The target is human epidermal growth factor receptor kinase substrate 8-like protein 2 (EPS8L2).

Target sequence: MHETSQYHVQHLATFIMDKSEAITSVDDAIRKLVQLSSKEKIWTQEMLLQVNDQSLRLLDIESQEELEDFPLPTVQRSQTVLNQLRYPSVLLLVCQDSEQSKPDVHFFHCDEVEAELVHEDIESALADCRLGKKMRPQTLKGHQEKIRQRQSILPPP

Starting nanobody, numbered sequentially along the chain: EVQLVESGGGLVQPGGSLRLSCAASGFGFKNKAMSWVRQAPGKGLEWVATIAQSGGSTDYVDSVQGRFTISRDNAKKSLYLQMNSLRAEDTAVYYCAREPFRYYTSDLYFDKRGQGTLVTVSS

The two are predicted to dock like this:
């Protein structure tokens, strides 16, 4: 049984893992993050990362607004990143839901609880999910409703 | 309820100036990067400019660099776009937009935008 945990984190960047973005692996994504950091292009955003038995949730630190919901089945990878920048404790998540043709990779600086501990909590939740805990209601409907509020626009140059 | 309300559009001659405003409510405005996007007649949405949460860092599409200035006032929950040396190509509906967190990709997802304000640049 996985209890709900909540961590203060700083979002660093999200990338789409696609050939057109020159990101076909986690290592490519890490390299791009390092490049952005060296050009001082990373705009950090404080948020809460909540781990529960159904999903990983991103919440706005001030308003508690849900910014994103990642149902556990859509989380393909959780990984810590060795000190690559001024950010000594970094967590990455690779997520892809059924409506995405390519996964996203998300990077967070874990400034209060080390990324290794957050990662272990996420892995525990994923393991419990894989054991088929059928006592819990499915939550993917809520995630899909949130996606309908987003609008795609042309990317920045 | 999250609301973004743009104002300040109008008809202006080439070489003229306009200042757009966006009033934000219902969310933690100061904790979000904010953007202006535009849609020219018959075209898709185009990103124009983005400003960091503190206002200390900005980024612009090349075609407006040096002519447009994005700014914000976090105490007033307001976003601005000063547009100088306007050209016919700048004619569009301009939208104030927010994203839940920053994507660094060719395909950005904004989760809220306003109704837009029309800027027409014509002699």
């Amino acid at each position: 049984m996985h209890e709900t945990s909540q961590y203060h984190v700083q979002h660093l960047a999200t990338f789409i893992m696609d050939k057109s973005e020159a990101i076909t692996s986690v290592d490519d994504a890490i390299r791009k993050l390092v490049q952005l950091s060296s050009k001082e292009k990373i705009w950090t955003q404080e948020m809460l990362l909540q781990v529960n038995d159904q999903s990983l949730r991103l919440l706005d630190i001030e308003s508690q607004e849900e910014l994103e919901d990642f149902p556990l089945p859509t989380v393909q990878r959780s990984q810590t990143v060795l000190n690559q920048l001024r950010y000594p404790s970094v967590l990455l998540l690779v997520c892809q839901d059924s409506e995405q043709s390519k996964p996203d990779v998300h990077f967070f600086h874990c400034d209060e609880v080390e990324a290794e501990l957050v990662h272990e909590d996420i892995e525990s939740a994923l393991a419990d999910c894989r054991l088929g805990k059928k006592m819990r209601p499915q939550t993917l409907k809520g995630h899909q409703e949130k996606i309908r509020q987003r609008q795609s626009i042309l990317p920045p140059p | 309820e999250v609301q973004l309300v743009e104002s300040g559009g109008g008809l202006v001659q080439p070489g003229g100036s306009l200042r757009l405003s966006c009033a934000a409510s219902g969310f933690g405005f100061k904790n979000k990067a904010m953007s202006w996007v535009r849609q020219a007649p018959g075209k898709g949405l185009e990103w124009v400019a983005t400003i960091a949460q503190s206002g200390g860092s900005t980024d612009y599409v090349d075609s407006v660099q040096g002519r447009f200035t994005i700014s914000r006032d976090n105490a007033k929950k307001s976003l601005y776009l000063q547009m100088n040396s306007l050209r016919a190509e700048d004619t569009a509906v301009y939208y104030c937009a927010r994203e839940p967190f920053r994507y660094y990709t060719s395909d950005l997802y904004f989760d809220k935008r306003g109704q837009g304000t029309l800027v027409t640049v014509s002699s």

Every structure and outcome here is computed, and none is measured.

## Variant 1: T105H

T105H, in CDR3, makes predicted binding much weaker than that of the starting design. The threonine rests against target I16, whereas with histidine the nanobody cannot be placed reliably at all. A bulky ring may be more than this part of the loop can accommodate. The starting design remains the incumbent.

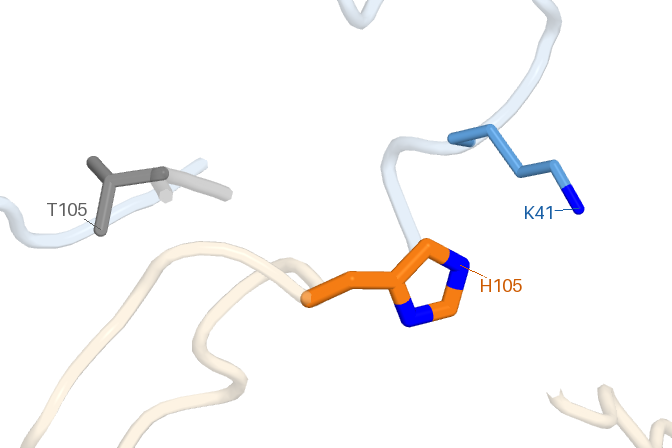
T105H near target K41, with the old binder overlaid on the new pose, the old side chain gray, the new one orange and the target blue. The close-ups each come from a single predicted structure, whose polar contacts are dashed; the text counts only contacts that most of the models share.

## Variant 2: F110Q

With F110Q, further along CDR3, predicted affinity is far lower, and the edit is dropped. The phenylalanine only grazes target Q149, Q151 and I153, yet glutamine leaves the complex without a dependable model. Such light contacts hardly explain the loss; perhaps the ring supports the conformation of CDR3 itself.

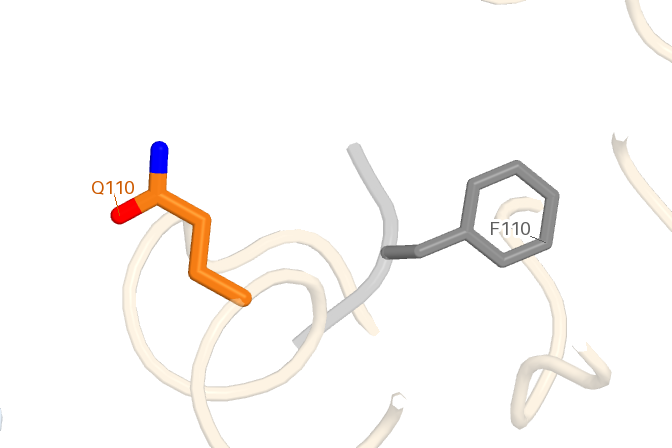
F110Q, with the old binder overlaid on the new pose and no target residue close enough to draw.

## Variant 3: T105G

T105G outperforms the incumbent in silico and takes its place. Glycine gives up the contact with target I16 and just brushes target E21. The binder shifts, losing the salt bridges from its K30 and K32 to target E62 and E65, respectively, and the contact of its W47 with target P156. These losses do not account for an improvement. Taken with the histidine result, it suggests that the loop benefits from less bulk or more backbone freedom here.

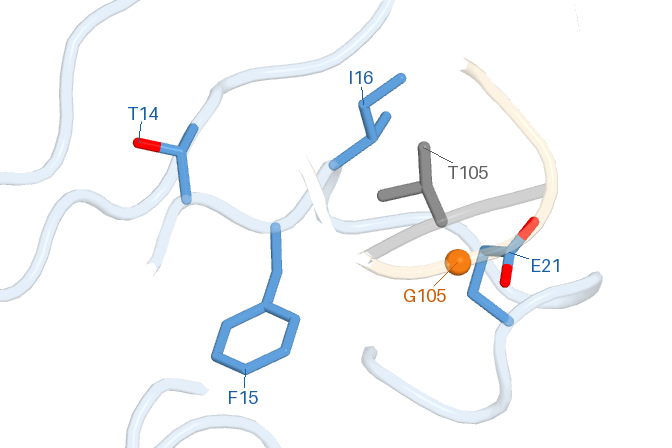
T105G beside target T14, F15, I16 and E21.

## Variant 4: F101E

The CDR3 variant F101E is predicted to bind far more weakly than the incumbent and is set aside. The phenylalanine nestles among target H11, T14, L58, E68 and H106, while the glutamate variant has no trustworthy placement. Removing the ring probably costs extensive packing, and it would put a negative charge into a partly enclosed site beside target E68.

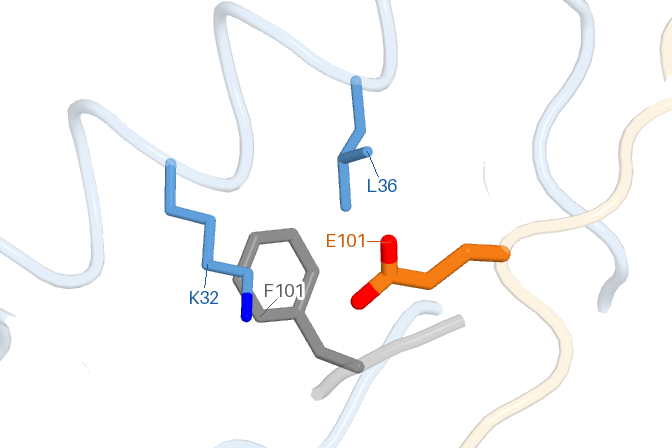
F101E with target K32 and L36, the old binder overlaid on the new pose.

## Variant 5: K32Q

K32Q, in the binder's CDR1, underperforms in silico by a wide margin and is not kept. The salt bridge to target D60 becomes a neutral hydrogen bond. Binder N31 trades its bond to the target E46 backbone for contacts with Q45, I61 and E62. Binder A33 also leaves target W43, and binder Y104 loses its bond to the target K41 backbone. Glutamine seems to surrender the charge attraction without offering much in return.

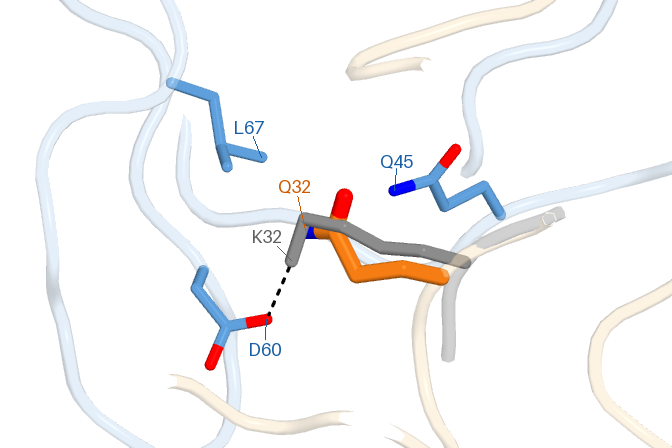
Binder K32Q beside target Q45, D60 and L67.

## Variant 6: A52V

Predicted binding is much weaker with A52V in CDR2, so the incumbent stands. The alanine lies against target W43, whose side chain is also met by binder A33, T50, S57 and R102 in the starting complex. With valine, the binding geometry becomes uncertain. Although it is more hydrophobic, its branched side chain probably crowds an already snug fit.

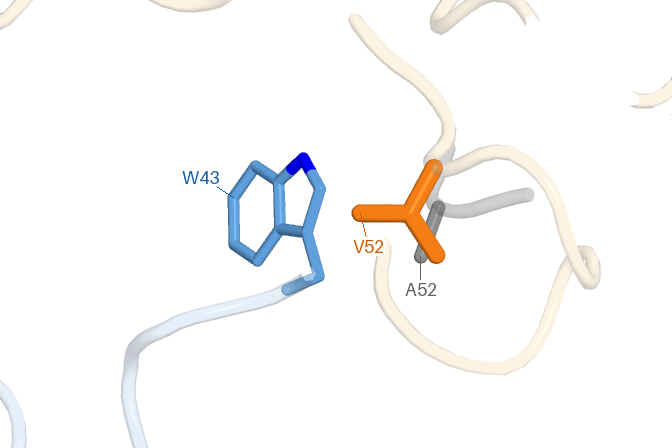
A52V next to target W43.

## Variant 7: K32F

K32F in CDR1 gives higher predicted affinity and joins T105G in the incumbent. In place of the salt bridge to target D60, the ring lies against both D60 and L67. Binder K30 regains its salt bridge to target E62, binder N31 exchanges its bond to the target E46 backbone for one to E62, and binder F101 reaches target M47.

A positive charge is therefore dispensable at this position. The contrast with glutamine suggests that it can go when nonpolar packing makes up for it.

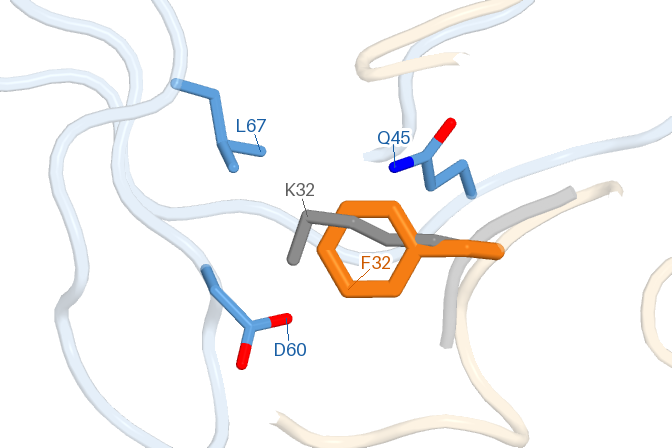
Binder K32F beside target Q45, D60 and L67.

## Variant 8: G28S+P100W+F101N

G28S+P100W+F101N, spanning CDR1 and CDR3, is predicted to bind much more weakly, and none of its edits is retained. Where glycine only skimmed target D60 and E62, S28 hydrogen bonds to the first and leans on the second. W100 keeps proline's backbone bond to target Q45 and spreads over M47, L58, L67, E68 and Q144. N101 bonds to target H11 and T14 but covers much less of the site that phenylalanine filled.

The binder shifts, and its R102 and S106 lose their backbone bonds to target T14 and E21, respectively. Losing F101 is a plausible cause, given variant 4, but the three effects cannot be separated.

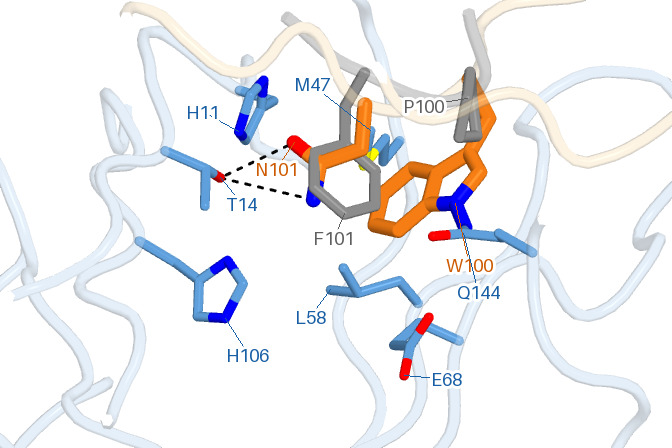
P100W+F101N among target H11, T14, M47, L58, E68, H106 and Q144.

## Variant 9: G28V+F32N+G105H

For G28V+F32N+G105H, predicted affinity is far lower, and the incumbent is unchanged. The modelled complex is too uncertain for its contacts to be read. The edits remove the CDR1 ring that met target D60 and L67, and add bulk at two glycines, one near target D60 and E62 and the other near E21. Histidine at 105 was already costly alone, though here the blame may be shared.

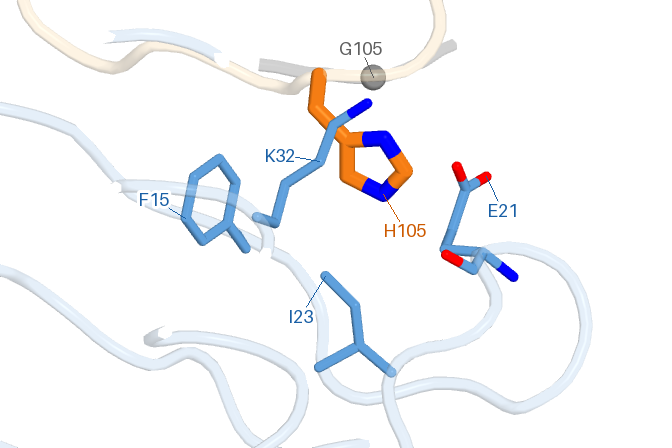
G105H with target F15, E21, I23 and K32.

## Variant 10: A52W+G105K+S106Q

A52W+G105K+S106Q, in CDR2 and CDR3, greatly underperforms in silico and is discarded. Like alanine, W52 touches target W43. K105 gains a salt bridge to target E21 but also approaches the like charge of target K32. Q106 bonds to target S20 and E21, without the backbone bond that serine made to E21.

The pose moves, and binder A33 and T50 come away from target W43. All three side chains are larger, so crowding may outweigh the new polar contacts.

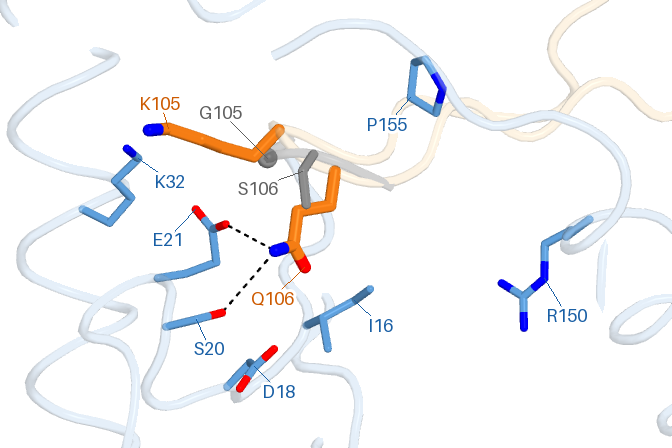
G105K+S106Q amid target residues including I16, S20, E21 and K32.

## Variant 11: G28T+A52S+D107K

G28T+A52S+D107K, with one edit in each CDR, is predicted to bind more tightly and becomes the incumbent. T28 turns glycine's glancing contacts into a hydrogen bond to target D60 and packing against E62. S52 stays small and remains against target W43. Residue 107, which touched target I16 as aspartate, meets L154 as lysine.

Nearby, binder L108 and F110 form backbone-to-backbone hydrogen bonds with target I153 and Q151, respectively. Binder D111 no longer sits near the like charge of target E65, although binder N31 loses its bond to target E62. The strand-like pairing may well contribute to the gain, but no single edit can be credited.

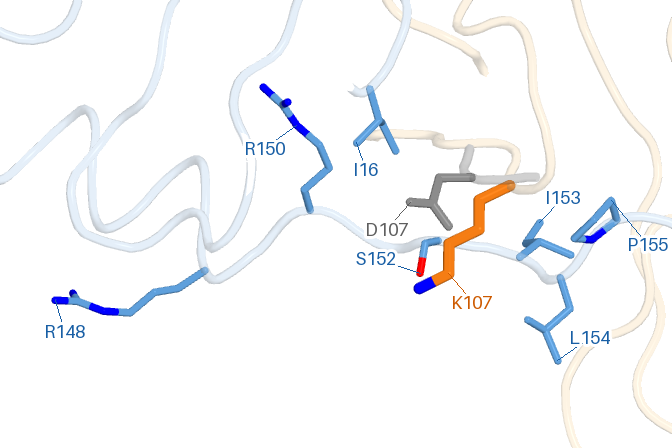
D107K with target I16, R148, R150 and S152 through P155.

## Variant 12: T50I

T50I in CDR2 leaves predicted binding far weaker, so threonine stays. Both side chains touch target W43, but with isoleucine the binder repositions. Its T28 moves from target D60 and E62 to E65, and its K30 loses the salt bridge to target E62. Replacing a hydroxyl with a larger nonpolar group may disturb the fit around W43 enough to displace CDR1.

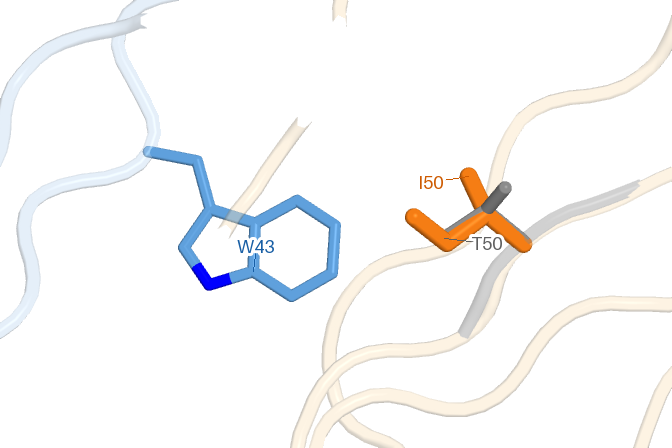
T50I beside target W43, with the old binder overlaid on the new pose.

## Variant 13: A33K

Predicted affinity is lower with A33K in CDR1, and the edit is not carried forward. Lysine keeps alanine's contact with target W43 and adds hydrogen bonds to Q45 and to the backbones of W43 and T44. Other contacts appear too, but binder V37, V61 and F101 lose touch with target I153, P156 and M47, respectively. The new bonds may not repay that lost packing and the cost of partly burying a charge.

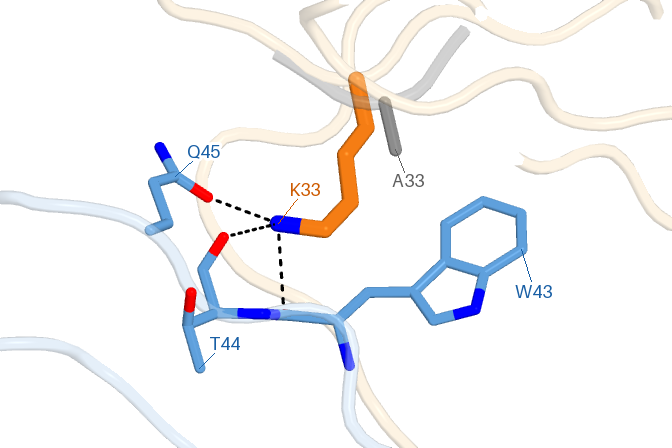
A33K alongside target W43, T44 and Q45.

## Variant 14: T28Y+K30N+Y103E

T28Y+K30N+Y103E underperforms the incumbent heavily in silico and is rejected. In CDR1 it replaces the threonine bonded to target D60 and the lysine paired with target E62. In CDR3 it removes a tyrosine that lies across target T14, I16 and D104 and bonds to D104 and R150. No reliable arrangement emerges. A glutamate near target D104 could be repulsive, but any of the edits may contribute.

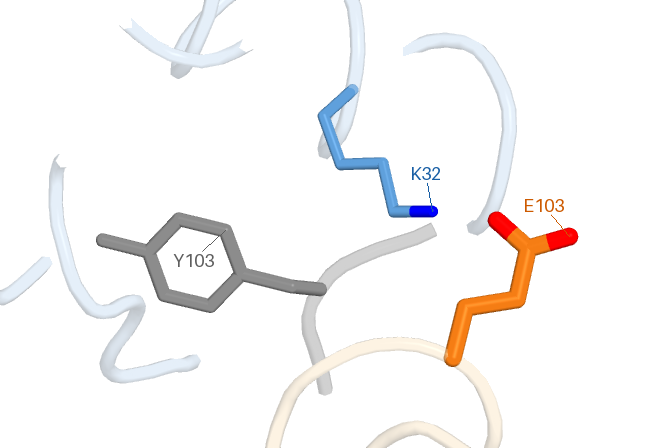
Y103E with target K32, the old binder overlaid on the new pose.

## What the predictions favor

The best design is variant 11, which carries G28T+K32F+A52S+T105G+D107K and has much stronger predicted binding than the start.

Final sequence: EVQLVESGGGLVQPGGSLRLSCAASGFTFKNFAMSWVRQAPGKGLEWVATISQSGGSTDYVDSVQGRFTISRDNAKKSLYLQMNSLRAEDTAVYYCAREPFRYYGSKLYFDKRGQGTLVTVSS

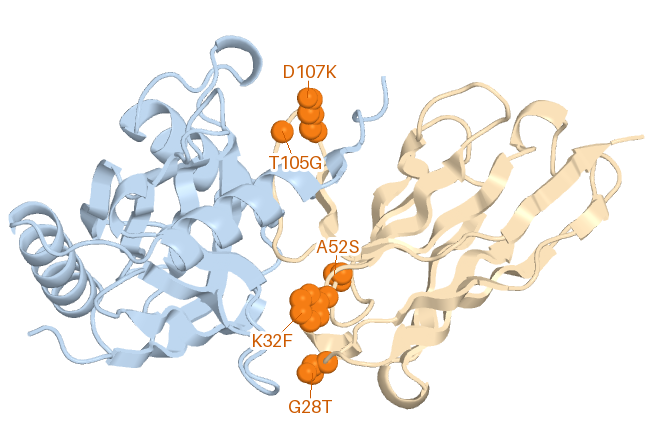
The final complex, with the target pale blue, the binder pale orange and side chains that differ from the start as orange spheres.

CDR3 carries much of the modelled interface. The predictions favor an aromatic ring at binder position 101, in the site lined by target H11, M47, L58 and H106, along with glycine at 105 and phenylalanine at 110. Binder Y103 and Y104 cover the target strand around T14, binder S106 bonds to target E21, and the backbone at binder 108 and 110 pairs with target I153 and Q151. These roles come from the structures and were not tested separately.

Around target W43, the preference is for compact binder residues: alanine at 33, threonine at 50, and serine or alanine at 52. Facing target D60, E62 and L67, CDR1 does best with phenylalanine at 32, accompanied by threonine at 28 and lysine at 30, though the latter two were only varied in combination.

The predictions disfavor extra bulk around target W43 or at binder 105, and polar or acidic replacements for the interface's aromatic rings. Added hydrogen bonds and salt bridges do not appear to compensate when the existing fit is disturbed.